The target is the flagellar secretion chaperone FliS from Candidatus Caldatribacterium.

Target sequence: MNAYGAMLVRNYQENSVNTASPVRLVVLLYQGAIRALRLAGCYFQDGDSVKAHSEVLQAEKIVLELIGALNFKEGGEIARNLFQLYQFILKQCALVEAESARELIPSLVRILEGLKEAWQEIEKNGPKITGSV

Starting binder sequence: DDDDEEAFSRLSPEGKEIVRRFRASFSAFMRAVEDDDDNVEEAALELIRLLKEMAKSGIEYEFNFAAAAV

This is the structural model for those sequences.
């Protein structure tokens, strides 16, 4: 159970009086997953495999929450593309669990950071709405 | 009622070009995943670069982008 991801979702919902957006939630989830993977990298470096794997599992749980947050109806092609990208991230996390692929952690962090940055740009610019045809 | 093709058709020529590059990059990424290509990491990073470009450009197609996470 990923209490960190659940806590972020709950705090977002409870503090969203009038201005919060789903984009903010996504950014917070990315931040949590990135933190978990960075900690995993540090624990692998220190030889603490038990803690490293625990943090990789934490990141996996958060990515599963990102998948659950996808809106396929309104997000269309982008949501379907993100679903595939998140599935790839989960596959790579599973490879990290095999220890022979822990060198993948830096690239996973870079991918998640880039995703976070993309959503942060959208957050700064505000949502665009194409209402009528 | 807003299918992807309808949203795409309303984009400016510049917006259409960015979306076309993103679609091509995504197809390349998916092929690399399916083939267990050693370049899959670079394909993923290129896809991310184009996602960021779409976000910075403020094209209307990104309404689907923002809506994807509701």
């Amino acid at each position: 159970m990923n209490a960190y991801g659940a806590m972020l979702v709950r705090n977002y919902q409870e503090n969203s009086v009038n201005t919060a957006s789903p984009v903010r939630l996504v950014v917070l989830l990315y931040q949590g997953a990135i933190r978990a993977l960075r900690l995993a990298g540090c624990y692998f470096q220190d030889g603490d495999s038990v803690k490293a794997h625990s943090e990789v599992l934490q990141a996996e749980k958060i990515v599963l929450e990102l998948i659950g947050a996808l809106n396929f109806k309104e997000g269309g092609e982008i949501a379907r593309n993100l679903f595939q990208l998140y599935q790839f991230i989960l596959k790579q996390c599973a490879l990290v669990e095999a220890e022979s692929a822990r060198e993948l952690i830096p690239s996973l962090v870079r991918i998640l950071e880039g995703l976070k940055e993309a959503w942060q740009e959208i957050e700064k610019n505000g949502p665009k709405i194409t209402g009528s045809v | 009622d807003d299918d992807d093709e309808e949203a795409f058709s309303r984009l400016s020529p510049e917006g259409k070009e960015i979306v076309r590059r993103f679609r091509a990059s995504f197809s390349a990424f998916m092929r690399a995943v399916e083939d267990d290509d050693d370049n899959v990491e670079e394909a993923a990073l290129e896809l991310i670069r184009l996602l960021k470009e779409m976000a910075k450009s403020g094209i209307e197609y990104e309404f689907n982008f923002a809506a994807a996470a509701v």

Every structure and every effect on binding described here is a computed prediction, not a measurement.

## Design 1

Q: What happens when the starting binder, our template, takes R to H at position 23 and A to V at position 69?

A: Predicted affinity falls sharply. On the binder's second helix, H23 replaces a salt bridge to the target's E77 with a hydrogen bond. In the tail, V69 packs against target P22, V26 and W119, where alanine made little contact. The lost charge pairing may matter, but either mutation could be responsible. Neither is kept.

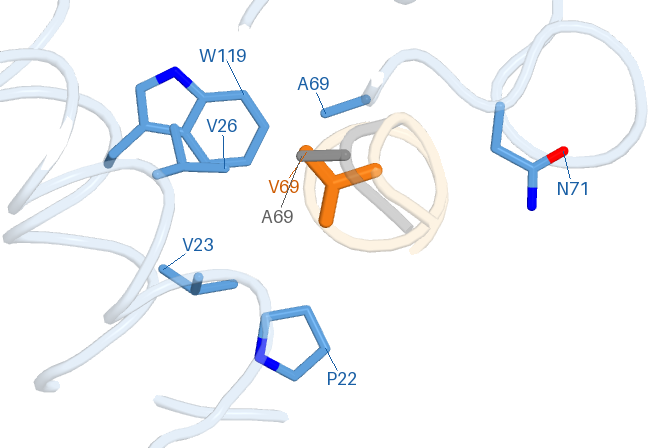
A to V at position 69 near target P22, V26 and W119, with the old side chain gray, the new one orange and target residues blue. The close-ups each come from a single predicted structure, whose polar contacts are dashed; the description keeps to bonds found in a majority of the models.

## Design 2

Q: What about F to A at position 29, with A to E at position 69?

A: The pair is predicted to destabilize the complex severely, and the binder cannot be placed reliably. Alanine removes a second-helix ring that lay against target L85 and F88, while glutamate brings charge to a spot near nonpolar P22 and V26. Both are plausible costs, though neither can be checked without a trustworthy structure. The template stays.

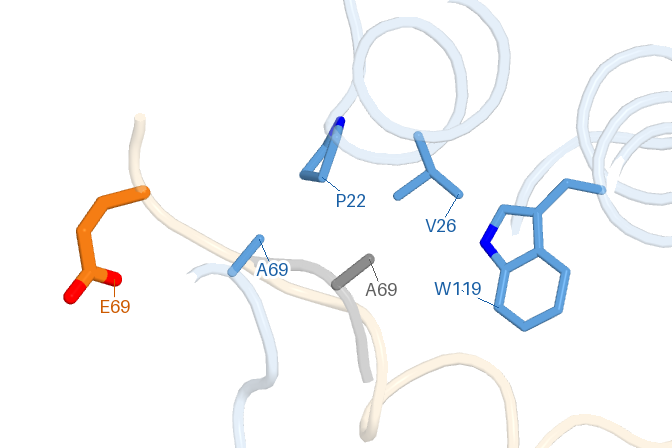
A to E at position 69, laid onto the earlier pose near target P22, V26 and W119.

## Design 3

Q: How does the binder's last residue take V to Y at position 70?

A: Predicted binding is about the same. Valine rested on target N71. Tyrosine reaches P22, L25 and A69, with backbone hydrogen bonds to A69 and N71, while binder E41 loses its salt bridge to target R110. The extra contact brings no net gain, so valine remains.

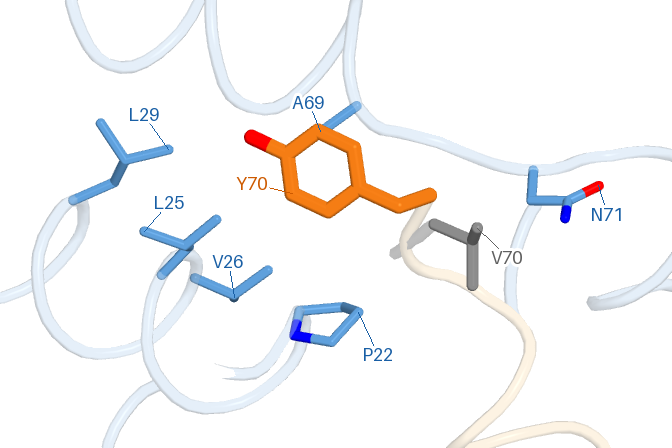
V to Y at position 70, with target P22, L25, A69 and N71.

## Design 4

Q: What follows from E to R at position 62 and F to W at position 65, both in the tail?

A: Together they are predicted to improve binding. E62 had no stable partner, whereas R62 hydrogen-bonds to the backbone of target K73 and E74 and lies against G75. Arginine suits such a loop because it donates hydrogen bonds to exposed carbonyls. W65 gives up phenylalanine's packing on I78, W119 and I122 and only grazes G75. Arginine looks the likelier contributor, but it is not tested alone. This becomes the template.

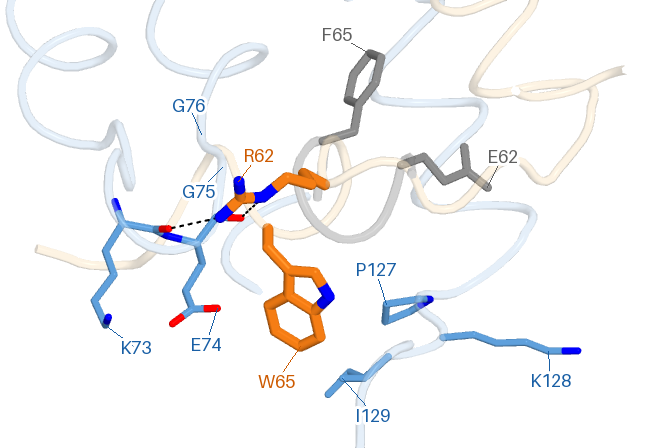
E to R at position 62 and F to W at position 65 near target K73, E74 and G75, with the old binder laid onto the new pose.

## Design 5

Q: How does this template respond to E to D at position 41 and A to R at position 66?

A: Binding is predicted to be much weaker. On the third helix, the shorter D41 holds its hydrogen bond to target S107 but loses the salt bridge to R110. A66 sat loosely near target L70, A79 and L82, while R66 lies elsewhere, against V23, G126 and P127. Arginine may be too large for the original spot. Both mutations are dropped.

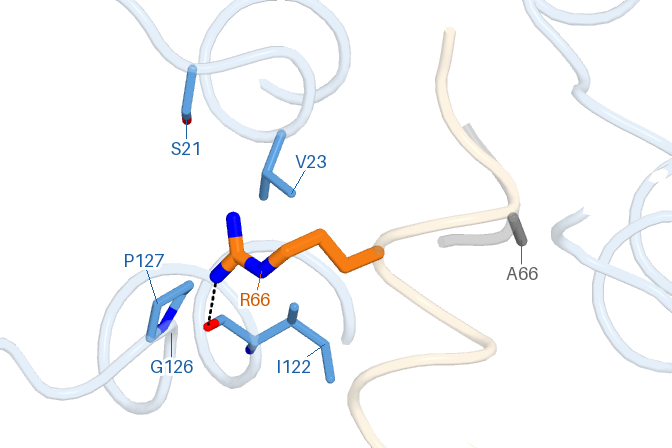
A to R at position 66 near target V23, I122 and P127, with the old binder laid onto the new pose.

## Design 6

Q: What do D to E at position 4 and R to Q at position 62 do?

A: They are predicted to impair binding. On the first helix, E4 preserves aspartate's salt bridge to target R80 and hydrogen bond to the E77 backbone. Q62, however, loses arginine's hold on K73, E74 and G75, and binder D1 also parts from R80. This fits a useful role for R62, which stays, as does D4.

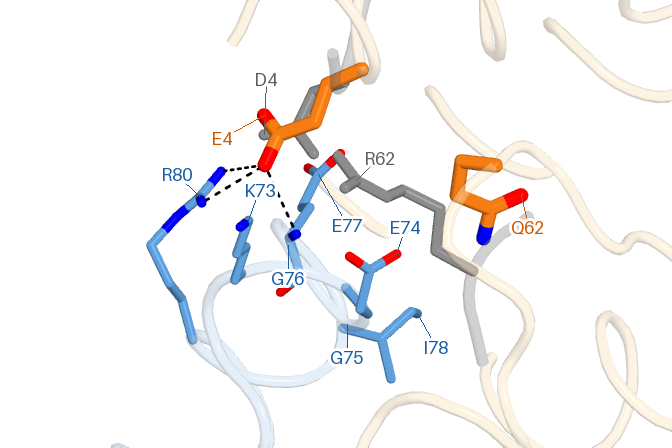
D to E at position 4 and R to Q at position 62, with target K73, E74, E77 and R80.

## Design 7

Q: And L to E at position 51, with N to H at position 64?

A: Predicted affinity falls. L51, on the third helix, lightly touched target I78, L85, L115 and A118, and E51 only brushes A118 and I122. In the tail, H64 adds I122 to asparagine's contact with P127. A charge in such greasy surroundings is the likelier problem, since it is costly to strip of water. The template is unchanged.

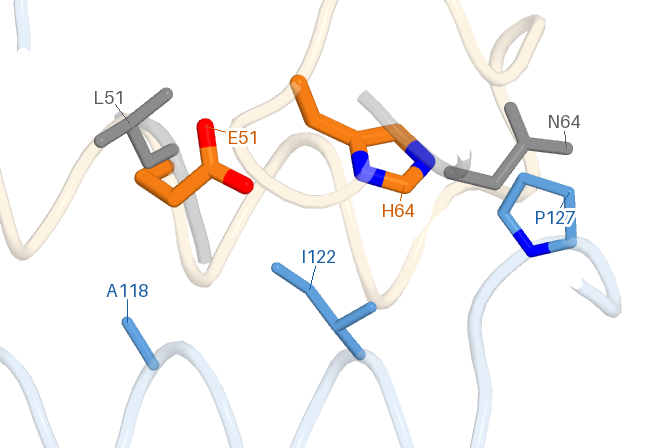
L to E at position 51 and N to H at position 64 near target A118, I122 and P127, with the old binder laid onto the new pose.

## Design 8

Q: How does the second helix fare with R to Y at position 23 and F to Q at position 26?

A: A large loss of binding is predicted. Y23 still touches target E77 but cannot form a salt bridge. Q26 hydrogen-bonds to E77 and N81, yet gives up the ring's packing on Q84. New hydrogen bonds apparently do not make up for the lost charge and aromatic surface. Neither mutation is kept.

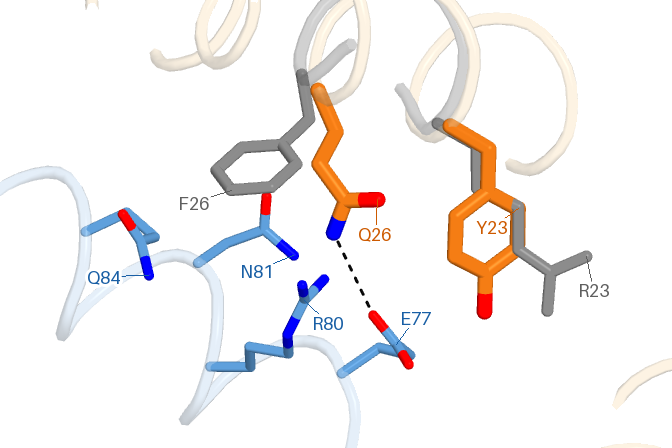
R to Y at position 23 and F to Q at position 26, with target E77, N81 and Q84.

## Design 9

Q: What comes of F to L at position 22 and A to L at position 67?

A: The combination is predicted to stabilize the complex. On the second helix, L22 has less contact with target I78 and N81 than phenylalanine did, while binder L51 and M54 now settle against I78. In the tail, A67 touched only W119, but L67 also covers P22, V23 and V26. Filling this hydrophobic patch may explain the gain, as may the repacking around I78. Both mutations enter the template.

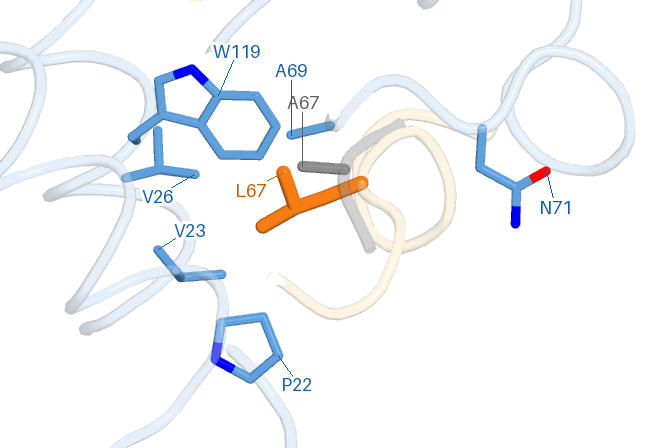
A to L at position 67, with target P22, V23, V26 and W119.

## Design 10

Q: What is the effect of E to N at position 41 and Y to H at position 61?

A: Predicted affinity drops steeply. Neutral N41 retains the hydrogen bond to target S107 but not the salt bridge to R110. In the tail, Y61 packed on E77 and I78 and hydrogen-bonded to E77, whereas the smaller H61 finds no lasting partner. Neighboring R62 and F63 lose contacts too, suggesting that tyrosine helps seat this stretch. The template stands.

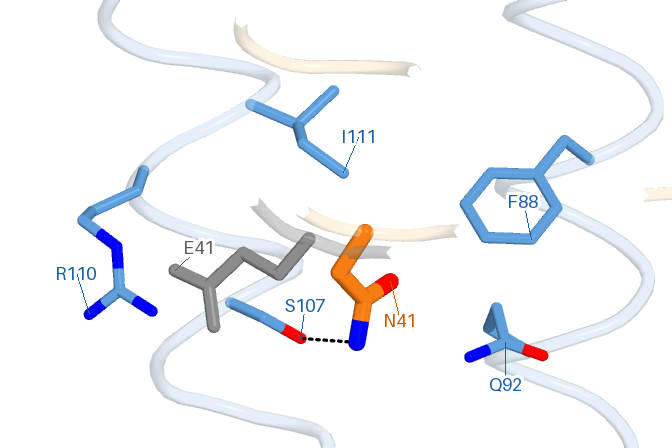
E to N at position 41, with target S107 and R110.

## Design 11

Q: What if the third helix takes V to A at position 40 and E to D at position 41?

A: Predicted affinity hardly moves. A40 still touches target F88. D41 packs on F88 and S107 without glutamate's hydrogen bond or salt bridge, and binder D36 pairs with target K91. E41 therefore seems dispensable here, which points toward positions 66 and 61 for the losses in designs 5 and 10. Neither mutation is adopted.

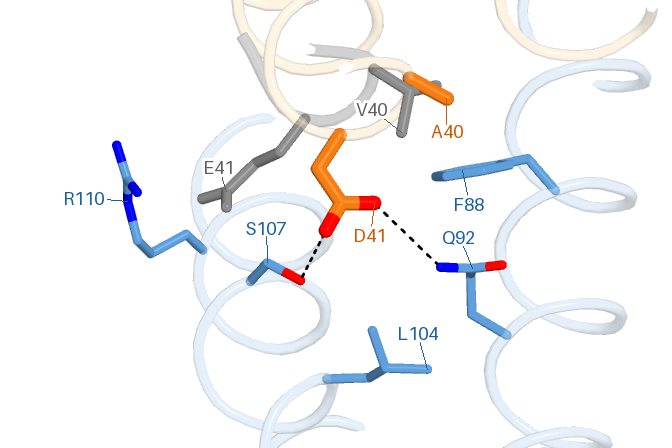
V to A at position 40 and E to D at position 41, with target F88, S107 and R110.

## Design 12

Q: How about D to A at position 1 and A to G at position 68?

A: No real change in binding is predicted. A1 loses the salt bridge to target R80, perhaps cheaply because binder D4 also pairs with it. G68 loses alanine's packing on target A69 but keeps their backbone hydrogen bond, which needs no side chain. The template carries on.

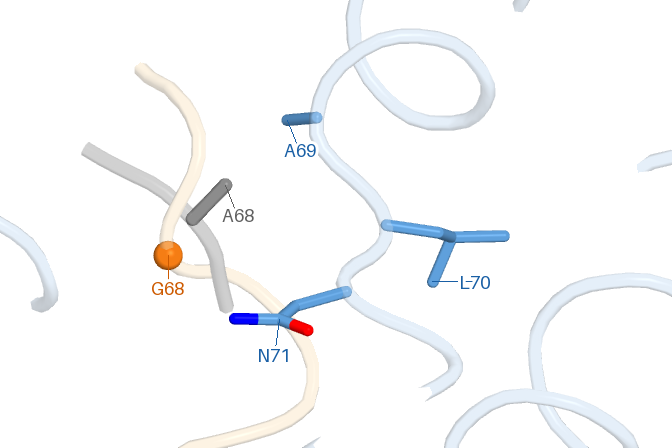
A to G at position 68, with target A69, L70 and N71.

## Design 13

Q: What happens with K to I at position 52 and E to I at position 60?

A: Predicted binding stays about level. On the third helix, I52 trades a salt bridge to target E117 for added packing on G114, and binder K56 takes over the pairing with E117. In the tail, I60 rests on P127, which glutamate scarcely reached. The exchanges seem to balance, and neither is carried forward.

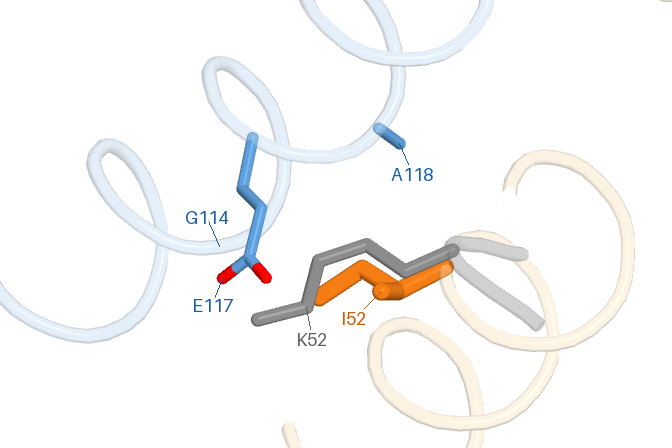
K to I at position 52, with target G114, E117 and A118.

## Design 14

Q: What do F to M at position 29 and A to K at position 66 bring?

A: They are predicted to impair binding heavily. The binder shifts, and M29 touches only target L85, where phenylalanine spanned Q84, L85 and F88. K66 loses alanine's packing on A79 and its backbone hydrogen bond to N71. Both results echo earlier losses at these positions, though the blame cannot be divided. F29 and A66 remain.

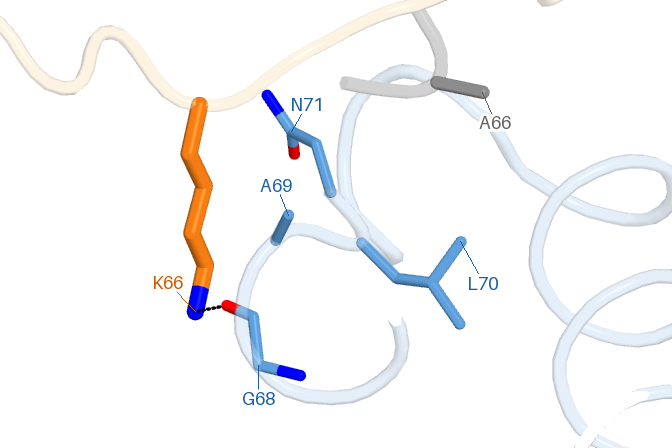
A to K at position 66 near target A69, L70 and N71, with the old binder laid onto the new pose.

## Design 15

Q: What does I to V at position 48 do on its own?

A: Predicted affinity rises. Valine keeps isoleucine's contacts with target I111, G114 and L115 and adds L85. Along the same third helix, A44 gains F88 and A55 gains A118, although E41 loses its salt bridge. Target G114 has no side chain, so a slightly smaller partner may let the helices nest more closely. This is the new template.

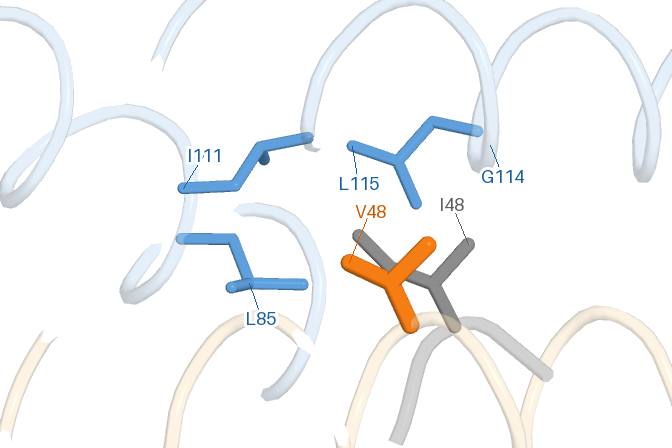
I to V at position 48, with target L85, I111, G114 and L115.

## Design 16

Q: How do F to N at position 26 and R to W at position 62 fare?

A: The complex is predicted to be far less stable. N26 offers a hydrogen bond to target N81 in place of packing on N81 and Q84. W62 still touches I78 but loses the hydrogen bonds to the K73 and E74 backbone, and the binder shifts. Either loss could matter, consistent with designs 6 and 8. The template holds.

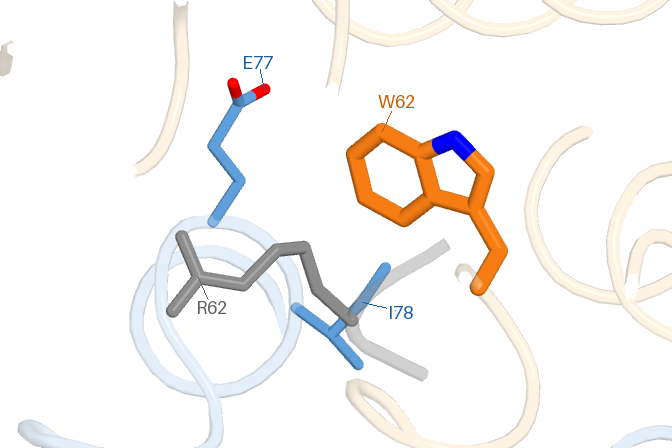
R to W at position 62 near target E77 and I78, with the old binder laid onto the new pose.

## Design 17

Q: What about L to F at position 51?

A: Predicted affinity is essentially unchanged. Leucine packed on target I78, and phenylalanine extends to L82, L85 and L115, while binder V48 loses L85. The site seems to accept either hydrophobic residue, with the ring partly replacing a neighbor's contact. Leucine stays.

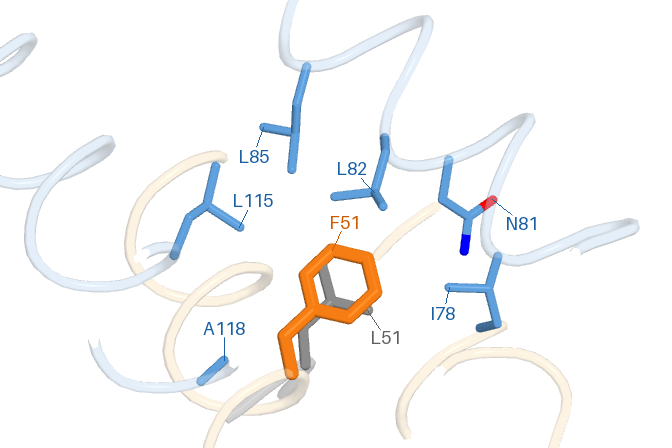
L to F at position 51, with target I78, L82, L85 and L115.

## Design 18

Q: What results from W to M at position 65?

A: The predicted effect is neutral. In this template, W65 lies against target E74, K128, I129 and T130. Methionine keeps only E74 and the backbone hydrogen bond to G75. The large ring thus appears to add little, which supports crediting arginine in design 4. Tryptophan is retained.

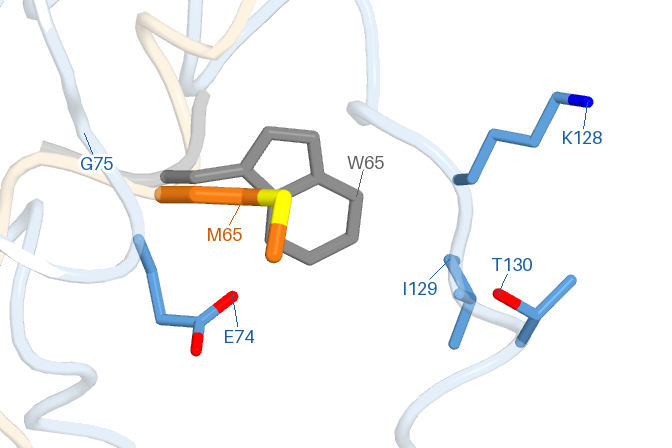
W to M at position 65, with target E74, G75, K128, I129 and T130.

## What the target wants

The best binder overall is design 15, carrying L22, V48, R62, W65 and L67. It is predicted to bind far better than the starting binder, with a confidently modelled interface.

Final sequence: DDDDEEAFSRLSPEGKEIVRRLRASFSAFMRAVEDDDDNVEEAALELVRLLKEMAKSGIEYRFNWALAAV

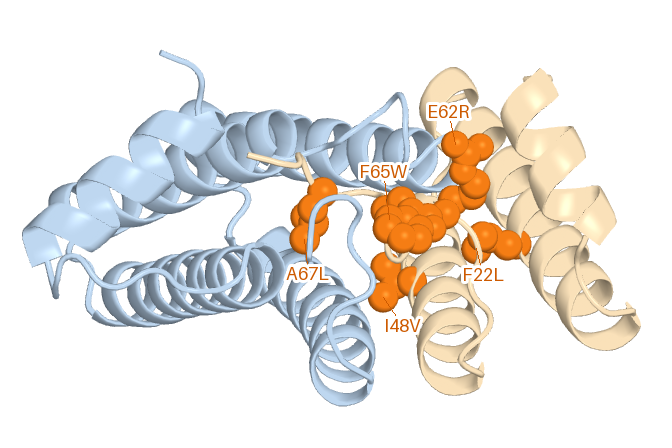
The final complex, with the target pale blue, the binder pale orange and side chains that differ from the start as orange spheres.

The predictions favor a hydrophobic helical core. That means aromatic rings at binder positions 26 and 29 against target N81, Q84, L85 and F88, a compact valine at 48 opposite G114, and leucine or phenylalanine at 51 beside I78.

They also favor a well-seated tail. Binder Y61 and R62 hydrogen-bond to the target's stretch from K73 to E77, F63 packs among I78, W119 and I122, a small A66 fits against A79, and L67 covers the patch around V23 and W119. On the second helix, R23 supplies a positive partner for E77. Most of these preferences are inferred from paired mutations, and only the gain from V48 is isolated.

Binder positions 1, 40, 41, 52, 60, 65, 68 and 70 appear more forgiving. The predictions argue against losing the rings at 26, 29 and 61, replacing the arginines at 23 and 62, putting an acid at 51 or a long basic side chain at 66, and enlarging A69.